Scientist: The target is an alkyl hydroperoxide reductase subunit C/thiol specific antioxidant domain-containing protein from Chloroflexota: MSNTEQSHGPVLEAGQIIPAFTLPGADGMPHSPWDYKQRDHVVLLFAPGGASSEAHSLLRTYAQHYAEFREEQCALLAITPDPVLKNLQVQEELRLPFALLSDAQGKVVARYTQWDASTHELTPCIVLADRYSALYQRWLAPTIAGLPPVQELLDSLQYLNKLCTP

The starting design is a 77-residue minibinder: NLSKEEQEEEIRDLLKRFFREARKMGIKGRIEYIREGLSLIDLISSFPNVDEEILEDFKDFMEFILEELEEEEKEEQ

The two are predicted to dock like this:
């Protein structure tokens, strides 16, 4: 069986307005990248669910660097296919300073990356969108280890901010 | 004539106000309040000029929260 999984994700082009969505955070409230429109850039972290040690390490790393993202006027939203209650446990365990959103059916995930409903798995993905919700950069990798290190995201964000200077 | 993006924004704002009120309630009250909200979304979806995809996304959100709350209520009682 050829696994040309590259054809499974949606096509997202730089400059395109990212797909709108609203998902429950661990607090049970609706969250959307549109909440930051005209104020902050947004990084979306699409991470595998469950008790994945790799996903927890990714989330912890971004939590450790969150102040640097905020200095660049950038918010973070993490999305997993886990239920709200499970995400609450993870958010409290890792002390995440950003929202951890639940997409248990993968409907939002499938708009940004590959989603396999039979296995409940997503392809790890990071999206950086500017403060007008336009896609700046997207990274996909078959595993979390293949995603860029957080410093590459910060470098890209800093460059994006130089382009938006008044 | 609102674009899809503008309709999404308006409905999202309503959803936030809805859940802000729901948070003031106990778990049983929240469950009942959300069920009433779902009935209203179903009614709104029958009107012309409403983007069905946007409403379906919000309905899925509310149904997901409702299911989570119902599970939480069972485990606490």

Where do they meet?

Colleague: Binder helix 1 lies along target Met29, Pro30, Trp34, Asp35 and Lys37. Helix 3 covers target Thr22 to Pro24 and reaches Pro83, Val84, Ser102, Ala104 and Lys107. All these complexes are models, so structures and binding outcomes alike are predicted rather than measured.

Scientist: Taking that as the working design, what do the binder mutations E56A and E68I do?

Colleague: Glu56 has no stable target contact, while Glu68 rests on target Pro83 and Val84. The variant underperforms in silico. It has no reliable pose, so the cause is unclear.

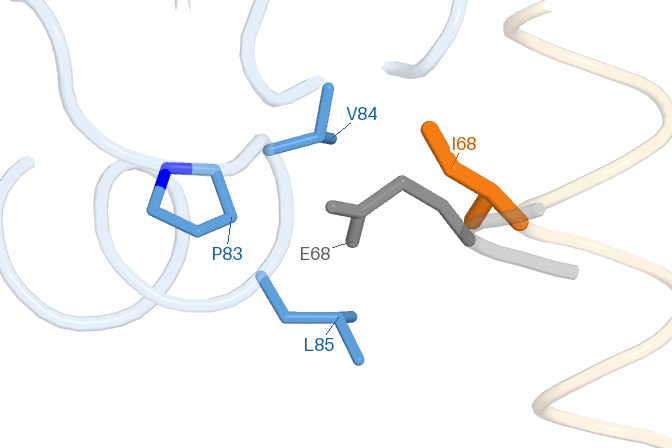
E68I near target Pro83, Val84 and Leu85, with the old side chain gray, the new one orange and target residues blue. Here and below, any dashes link polar atoms that lie close in one sampled model; the text counts only contacts that most of the models share.

Scientist: What about E68I with R12F, L15Q and D57Y?

Colleague: Binder Arg12 touches target Trp34 and forms a salt bridge with Asp35, Leu15 meets target Pro30, and Asp57 grazes target Lys107. Predicted affinity falls, and the binder's placement is uncertain. Losing a charge pair and a nonpolar contact may contribute.

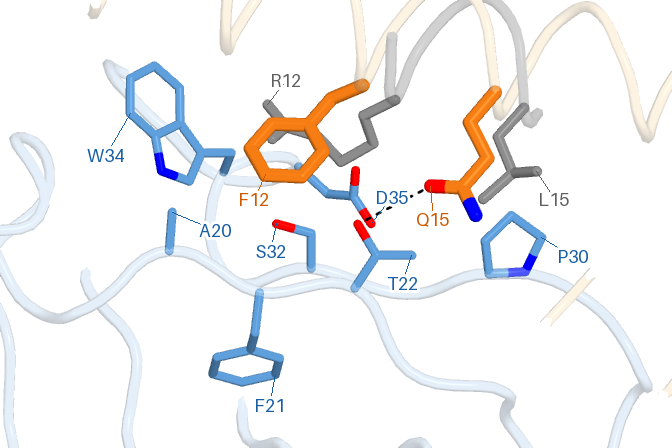
R12F and L15Q near target Pro30, Trp34 and Asp35.

Scientist: And F58Y alone?

Colleague: Phe58 lies against target Thr22. Computed binding is about the same, so the working design stays. Tyrosine keeps that contact, and its hydroxyl seems to add little.

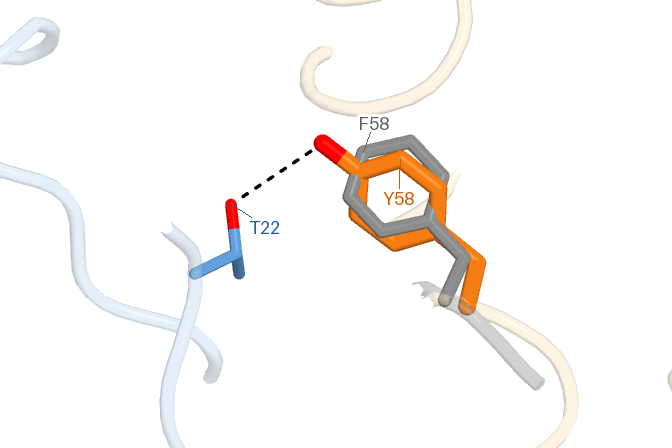
F58Y beside target Thr22.

Scientist: How do K16L, R23A, E53W and F58L fare together?

Colleague: Lys16 touches target Pro30 and pairs with Asp35. Arg23 meets target Met29, Phe58 meets target Thr22, and Glu53 has no regular partner. The modelled interface deteriorates, leaving no dependable pose. Leucine cannot replace lysine's salt bridge, which is one possible cause.

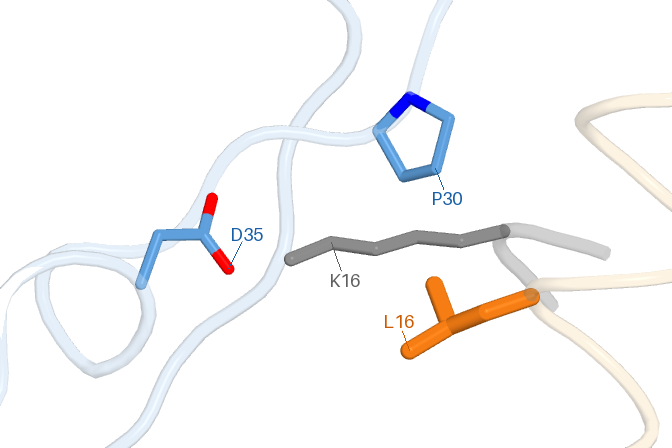
K16L near target Pro30 and Asp35, with the variant overlaid on the working design's pose.

Scientist: What does R12L do by itself?

Colleague: It replaces the arginine that engages target Trp34 and Asp35. Predicted affinity holds roughly level, and the mutation is not kept. Leucine touches target Ser32 instead, suggesting that this particular salt bridge is dispensable.

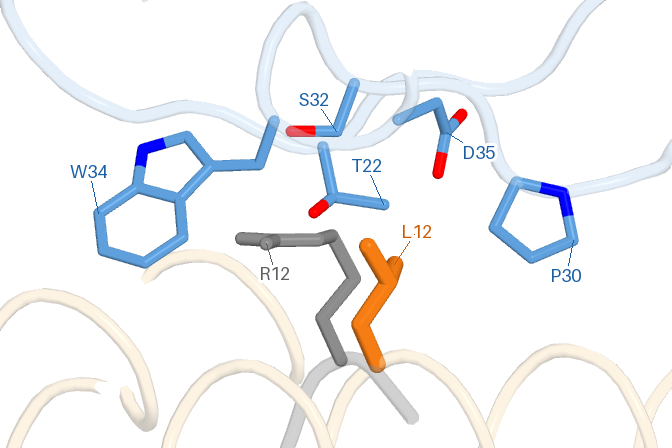
R12L near target Ser32, Trp34 and Asp35.

Scientist: What about E8K, F61W, F64V and E68V?

Colleague: Glu8 grazes target Ala20 and Phe21, and Phe61 covers target Thr22, Leu23, Pro24 and Pro30. Phe64 meets target Pro24, Ser102 and Ala104, and Glu68 meets target Pro83 and Val84. Computed binding goes down, with no trustworthy pose. Reshaping so much of helix 3's contact face may spoil its fit.

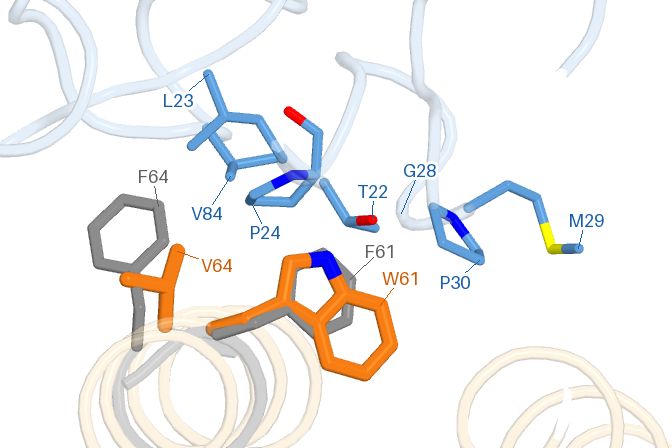
F61W and F64V near target Thr22, Leu23, Pro24 and Pro30.

Scientist: And R12E, F58M, D60N and E68K?

Colleague: Asp60 pairs with target Lys107, and the other three start with the contacts already described. This set is predicted to weaken binding. The pose is unresolved, but binder Glu12 could repel target Asp35, and neutral asparagine cannot form a salt bridge.

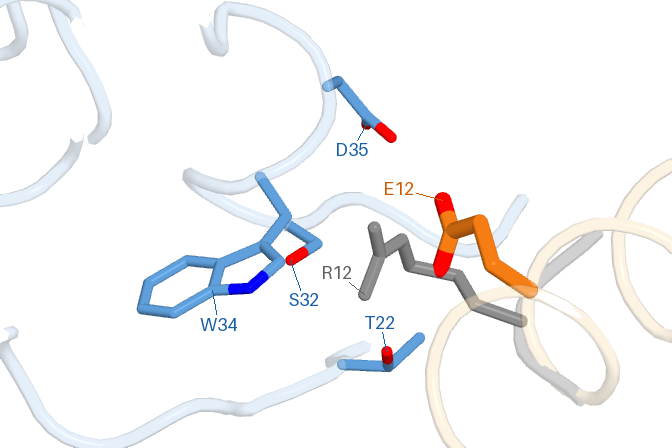
R12E near target Trp34 and Asp35, with the variant overlaid on the working design's pose.

Scientist: What happens with F64Q?

Colleague: The phenylalanine ring sits against target Pro24, Ser102 and Ala104. Predicted affinity rises sharply, and this variant becomes the working design. Glutamine hydrogen-bonds to target Ser102 and still touches Ala104, while binder Asp60 gains packing against target Lys107. An amide probably suits this spot because it gives the serine hydroxyl a polar partner, which the ring did not.

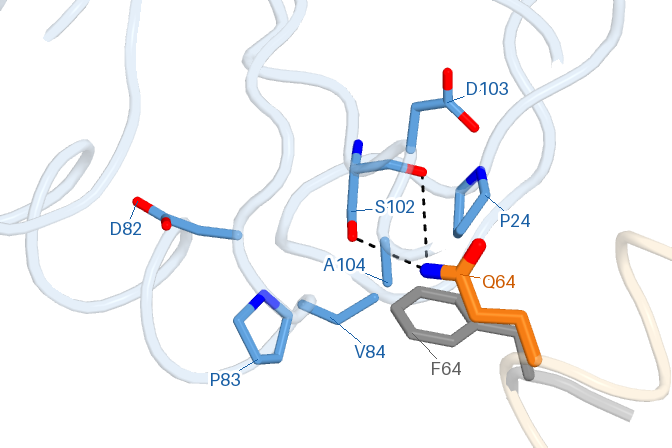
F64Q near target Pro24, Ser102 and Ala104.

Scientist: From there, what do R12H and F58Y do?

Colleague: Arg12 now contacts target Ser32, Trp34 and Asp35, and Phe58 still meets target Thr22. Computed binding hardly moves, so neither is kept. Histidine hydrogen-bonds to target Thr22 and Asp35 and lies along Pro30 to Ser32, while binder Tyr58 has no lasting contact. Binder Glu9 reaches target Trp34, and Glu68 bonds to target Leu85's backbone. These gains may merely offset the losses.

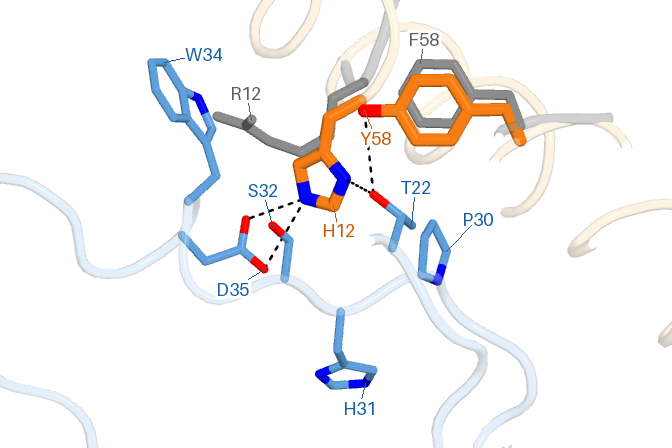
R12H and F58Y near target Thr22, Pro30, Ser32 and Asp35.

Scientist: How about Q64Y with E73L?

Colleague: Gln64 bonds to target Ser102 and touches Ala104, while Glu73 has no consistent contact. The variant underperforms in silico by a wide margin. Tyrosine meets target Pro24, Ser102 and Ala104 and bonds to the alanine's backbone, but the serine hydrogen bond is gone. Binder Asp57 gains a bond to target Thr22, while salt bridges to target Lys37 and Arg111 disappear. Restoring a bulky ring is the likelier cause, though it is not isolated.

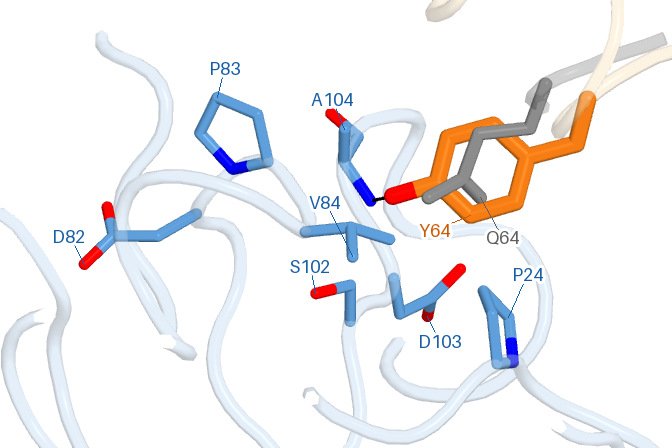
Q64Y near target Pro24, Ser102 and Ala104.

Scientist: And R23F?

Colleague: Arg23 only brushes target Asp27 and Met29 here. Computed binding goes down. Phenylalanine settles against target Asp27 and Gly28, where a carboxylate and backbone are probably poor partners for a nonpolar ring.

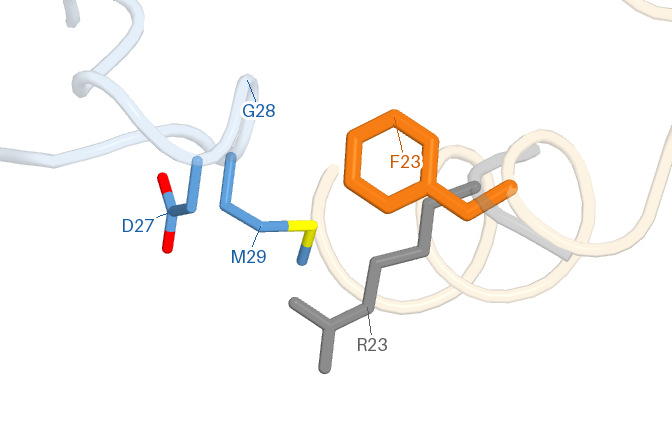
R23F near target Asp27, Gly28 and Met29.

Scientist: What do K16R, Y33L, D42E and I65L give?

Colleague: Lys16 engages target Pro30 and Asp35, and Ile65 rests on target Pro24. Binder Tyr33 and Asp42, in helix 2, make no sustained target contact. Predicted affinity falls. Arg16 and Leu65 retain their partners and the arginine adds target Met29, but binder Leu15 loses target Pro30. Even conservative swaps may disturb neighbouring packing.

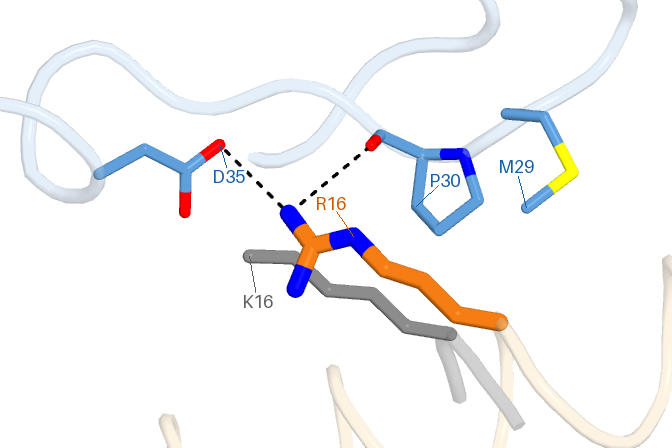
K16R near target Met29, Pro30 and Asp35.

Scientist: What about R12Y with F58H?

Colleague: Arg12 again starts on target Ser32, Trp34 and Asp35, and Phe58 on target Thr22. The modelled interface improves, and both mutations join the working design. Tyrosine spreads across target Thr22, Pro30 to Ser32, Trp34 and Asp35, hydrogen-bonding to Asp35 and the backbones of Pro30 and Ser32. Binder His58 only skims target Thr22, and Glu9 gains target Trp34. A ring tipped with a hydroxyl plausibly supplies both packing and polar bonds, but neither mutation appears alone.

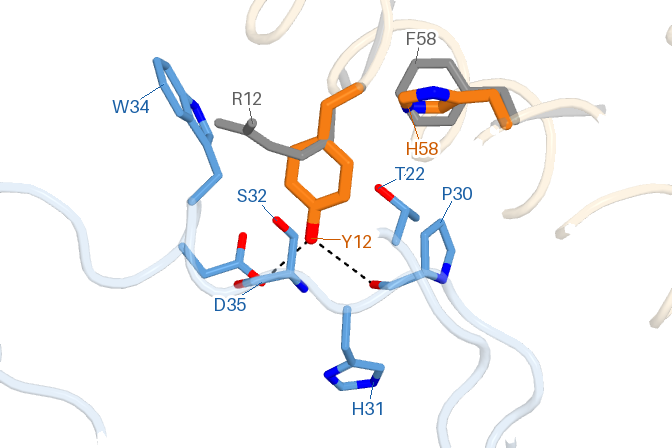
R12Y and F58H near target Thr22, Pro30, Ser32 and Asp35.

Scientist: And F19M with E76L?

Colleague: Phe19 leans on target Met29, while Glu76 has no stable partner. This variant outperforms the working design in silico and replaces it. Methionine reaches both target Met29 and Pro30, and binder Gln64 adds a bond to target Ala104's backbone. A flexible nonpolar chain may follow this surface better, although E76L could contribute.

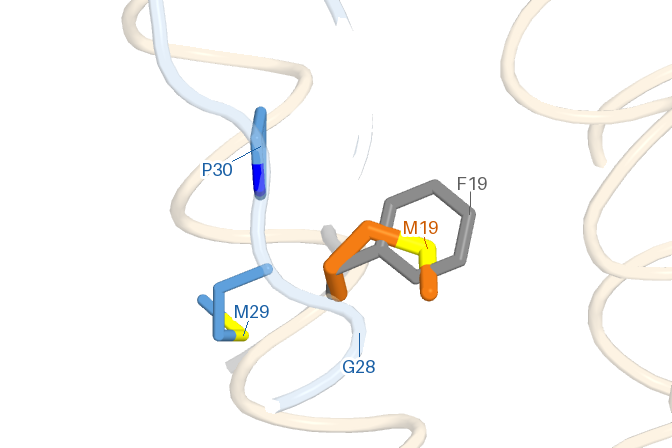
F19M near target Gly28, Met29 and Pro30.

Scientist: How do E8K, Y12K, D57E and D60L fare?

Colleague: Glu8 now touches target Trp34, and Tyr12 holds its network around target Asp35. Asp57 and Asp60 pair with target Arg111 and Lys107, respectively. Predicted affinity falls steeply, and no credible pose emerges. Removing the tyrosine network along with a salt bridge is a plausible reason.

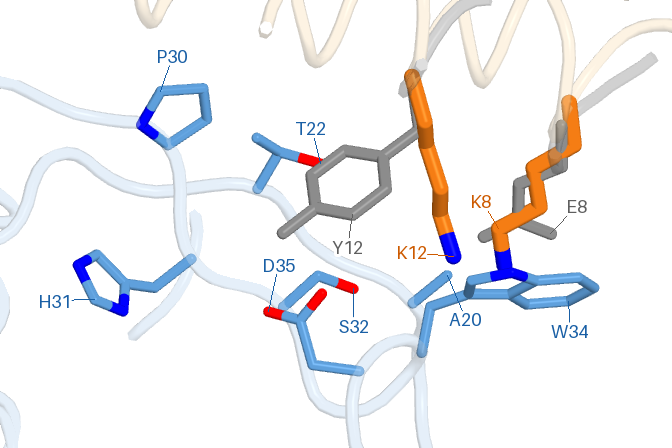
Y12K and E8K near target Pro30, Trp34 and Asp35, with the variant overlaid on the working design's pose.

Scientist: What does I65D do?

Colleague: Ile65 sits against target Pro24. The mutation is predicted to weaken binding. Aspartate keeps no regular contact, probably because a short, charged side chain is ill suited to proline's nonpolar ring.

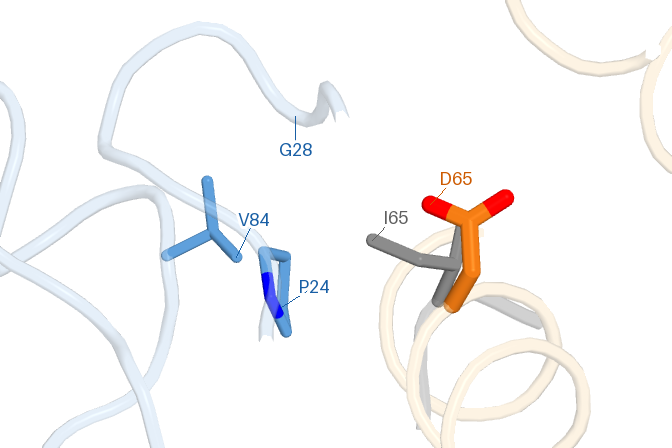
I65D near target Pro24, Gly28 and Val84.

Scientist: And E8Q, E9Y, H58I and F61Q?

Colleague: Both glutamates touch target Trp34, His58 grazes target Thr22, and Phe61 spans target Thr22 to Pro24, Met29 and Pro30. The modelled interface deteriorates. The first three positions keep their contacts, while Gln61 bonds to target Thr22 but loses Met29. Elsewhere, the binder gains a salt bridge to target Arg111 and a backbone bond to Leu85, but loses its bond to Ala104. Less nonpolar coverage at position 61 may outweigh the gains.

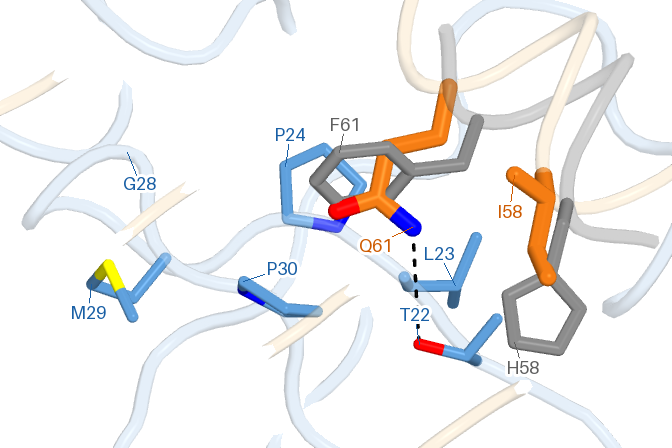
F61Q and H58I near target Thr22, Pro24, Met29 and Pro30.

Scientist: What about I11L, R23N, E53Q and E72V?

Colleague: Only Arg23 has a persistent contact, with target Met29. Computed binding goes up, and all four are kept. Asn23 brushes target Asp27 to Met29, and Gln53 brushes target Arg111. Binder His58 settles onto target Thr22 as Phe61 leaves it, and a backbone bond from Glu68 to target Leu85 appears as that from Gln64 to target Ala104 goes. These exchanges do not clearly explain the gain.

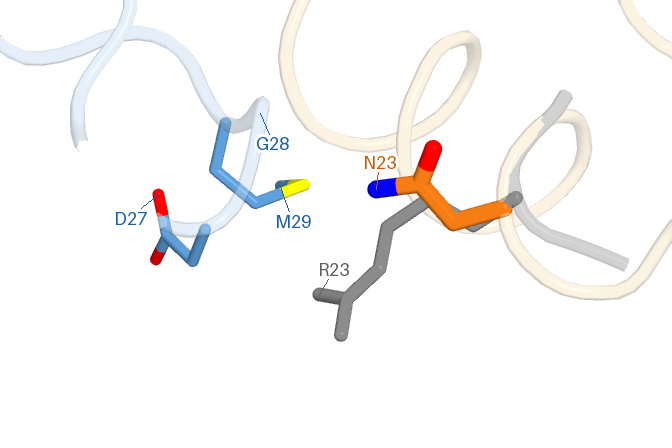
R23N near target Asp27, Gly28 and Met29.

Scientist: Which design is best overall?

Colleague: That variant, which far outperforms the start in silico. It carries I11L, R12Y, F19M, R23N, E53Q, F58H, F64Q, E72V and E76L: NLSKEEQEEELYDLLKRFMREANKMGIKGRIEYIREGLSLIDLISSFPNVDEQILEDHKDFMEQILEELEEVEKELQ

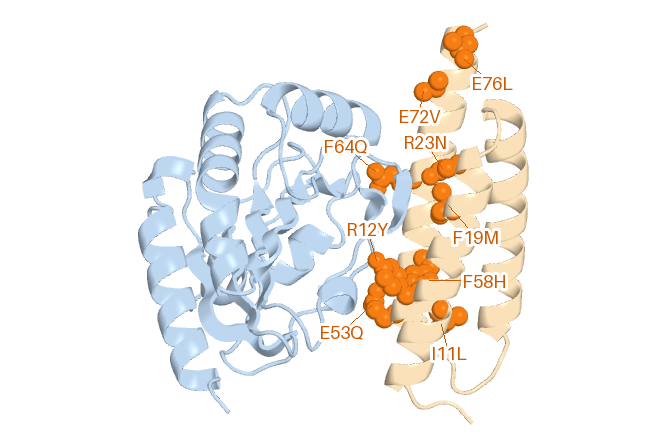
The final complex, with the target pale blue, the binder pale orange and side chains that differ from the start as orange spheres.

Scientist: So what does this target want from a binder?

Colleague: The predictions favor a nonpolar centre flanked by well-placed polar groups. Binder Phe61, Ile65, Leu15 and Met19 cover the patch around target Pro24, Met29 and Pro30. Glutamine at binder position 64, bonding to target Ser102, is the clearest single gain. Tyrosine at 12 appears to suit target Asp35 and the nearby backbone, though it shares the credit with F58H.

Around these, the models retain binder Lys16, Asp57 and Asp60 opposite target Asp35, Arg111 and Lys107, respectively. Helix 1 glutamates rest on target Trp34, and binder Glu68 bonds to the backbone of target Val84 and Leu85.

The predictions disfavor aspartate at binder position 65, phenylalanine at 23 and aromatic rings at 64. Less certainly, since those mutations come in combinations, they also argue against lysine or glutamate at 12 and against replacing binder Lys16, Asp60, Phe61 or Glu68.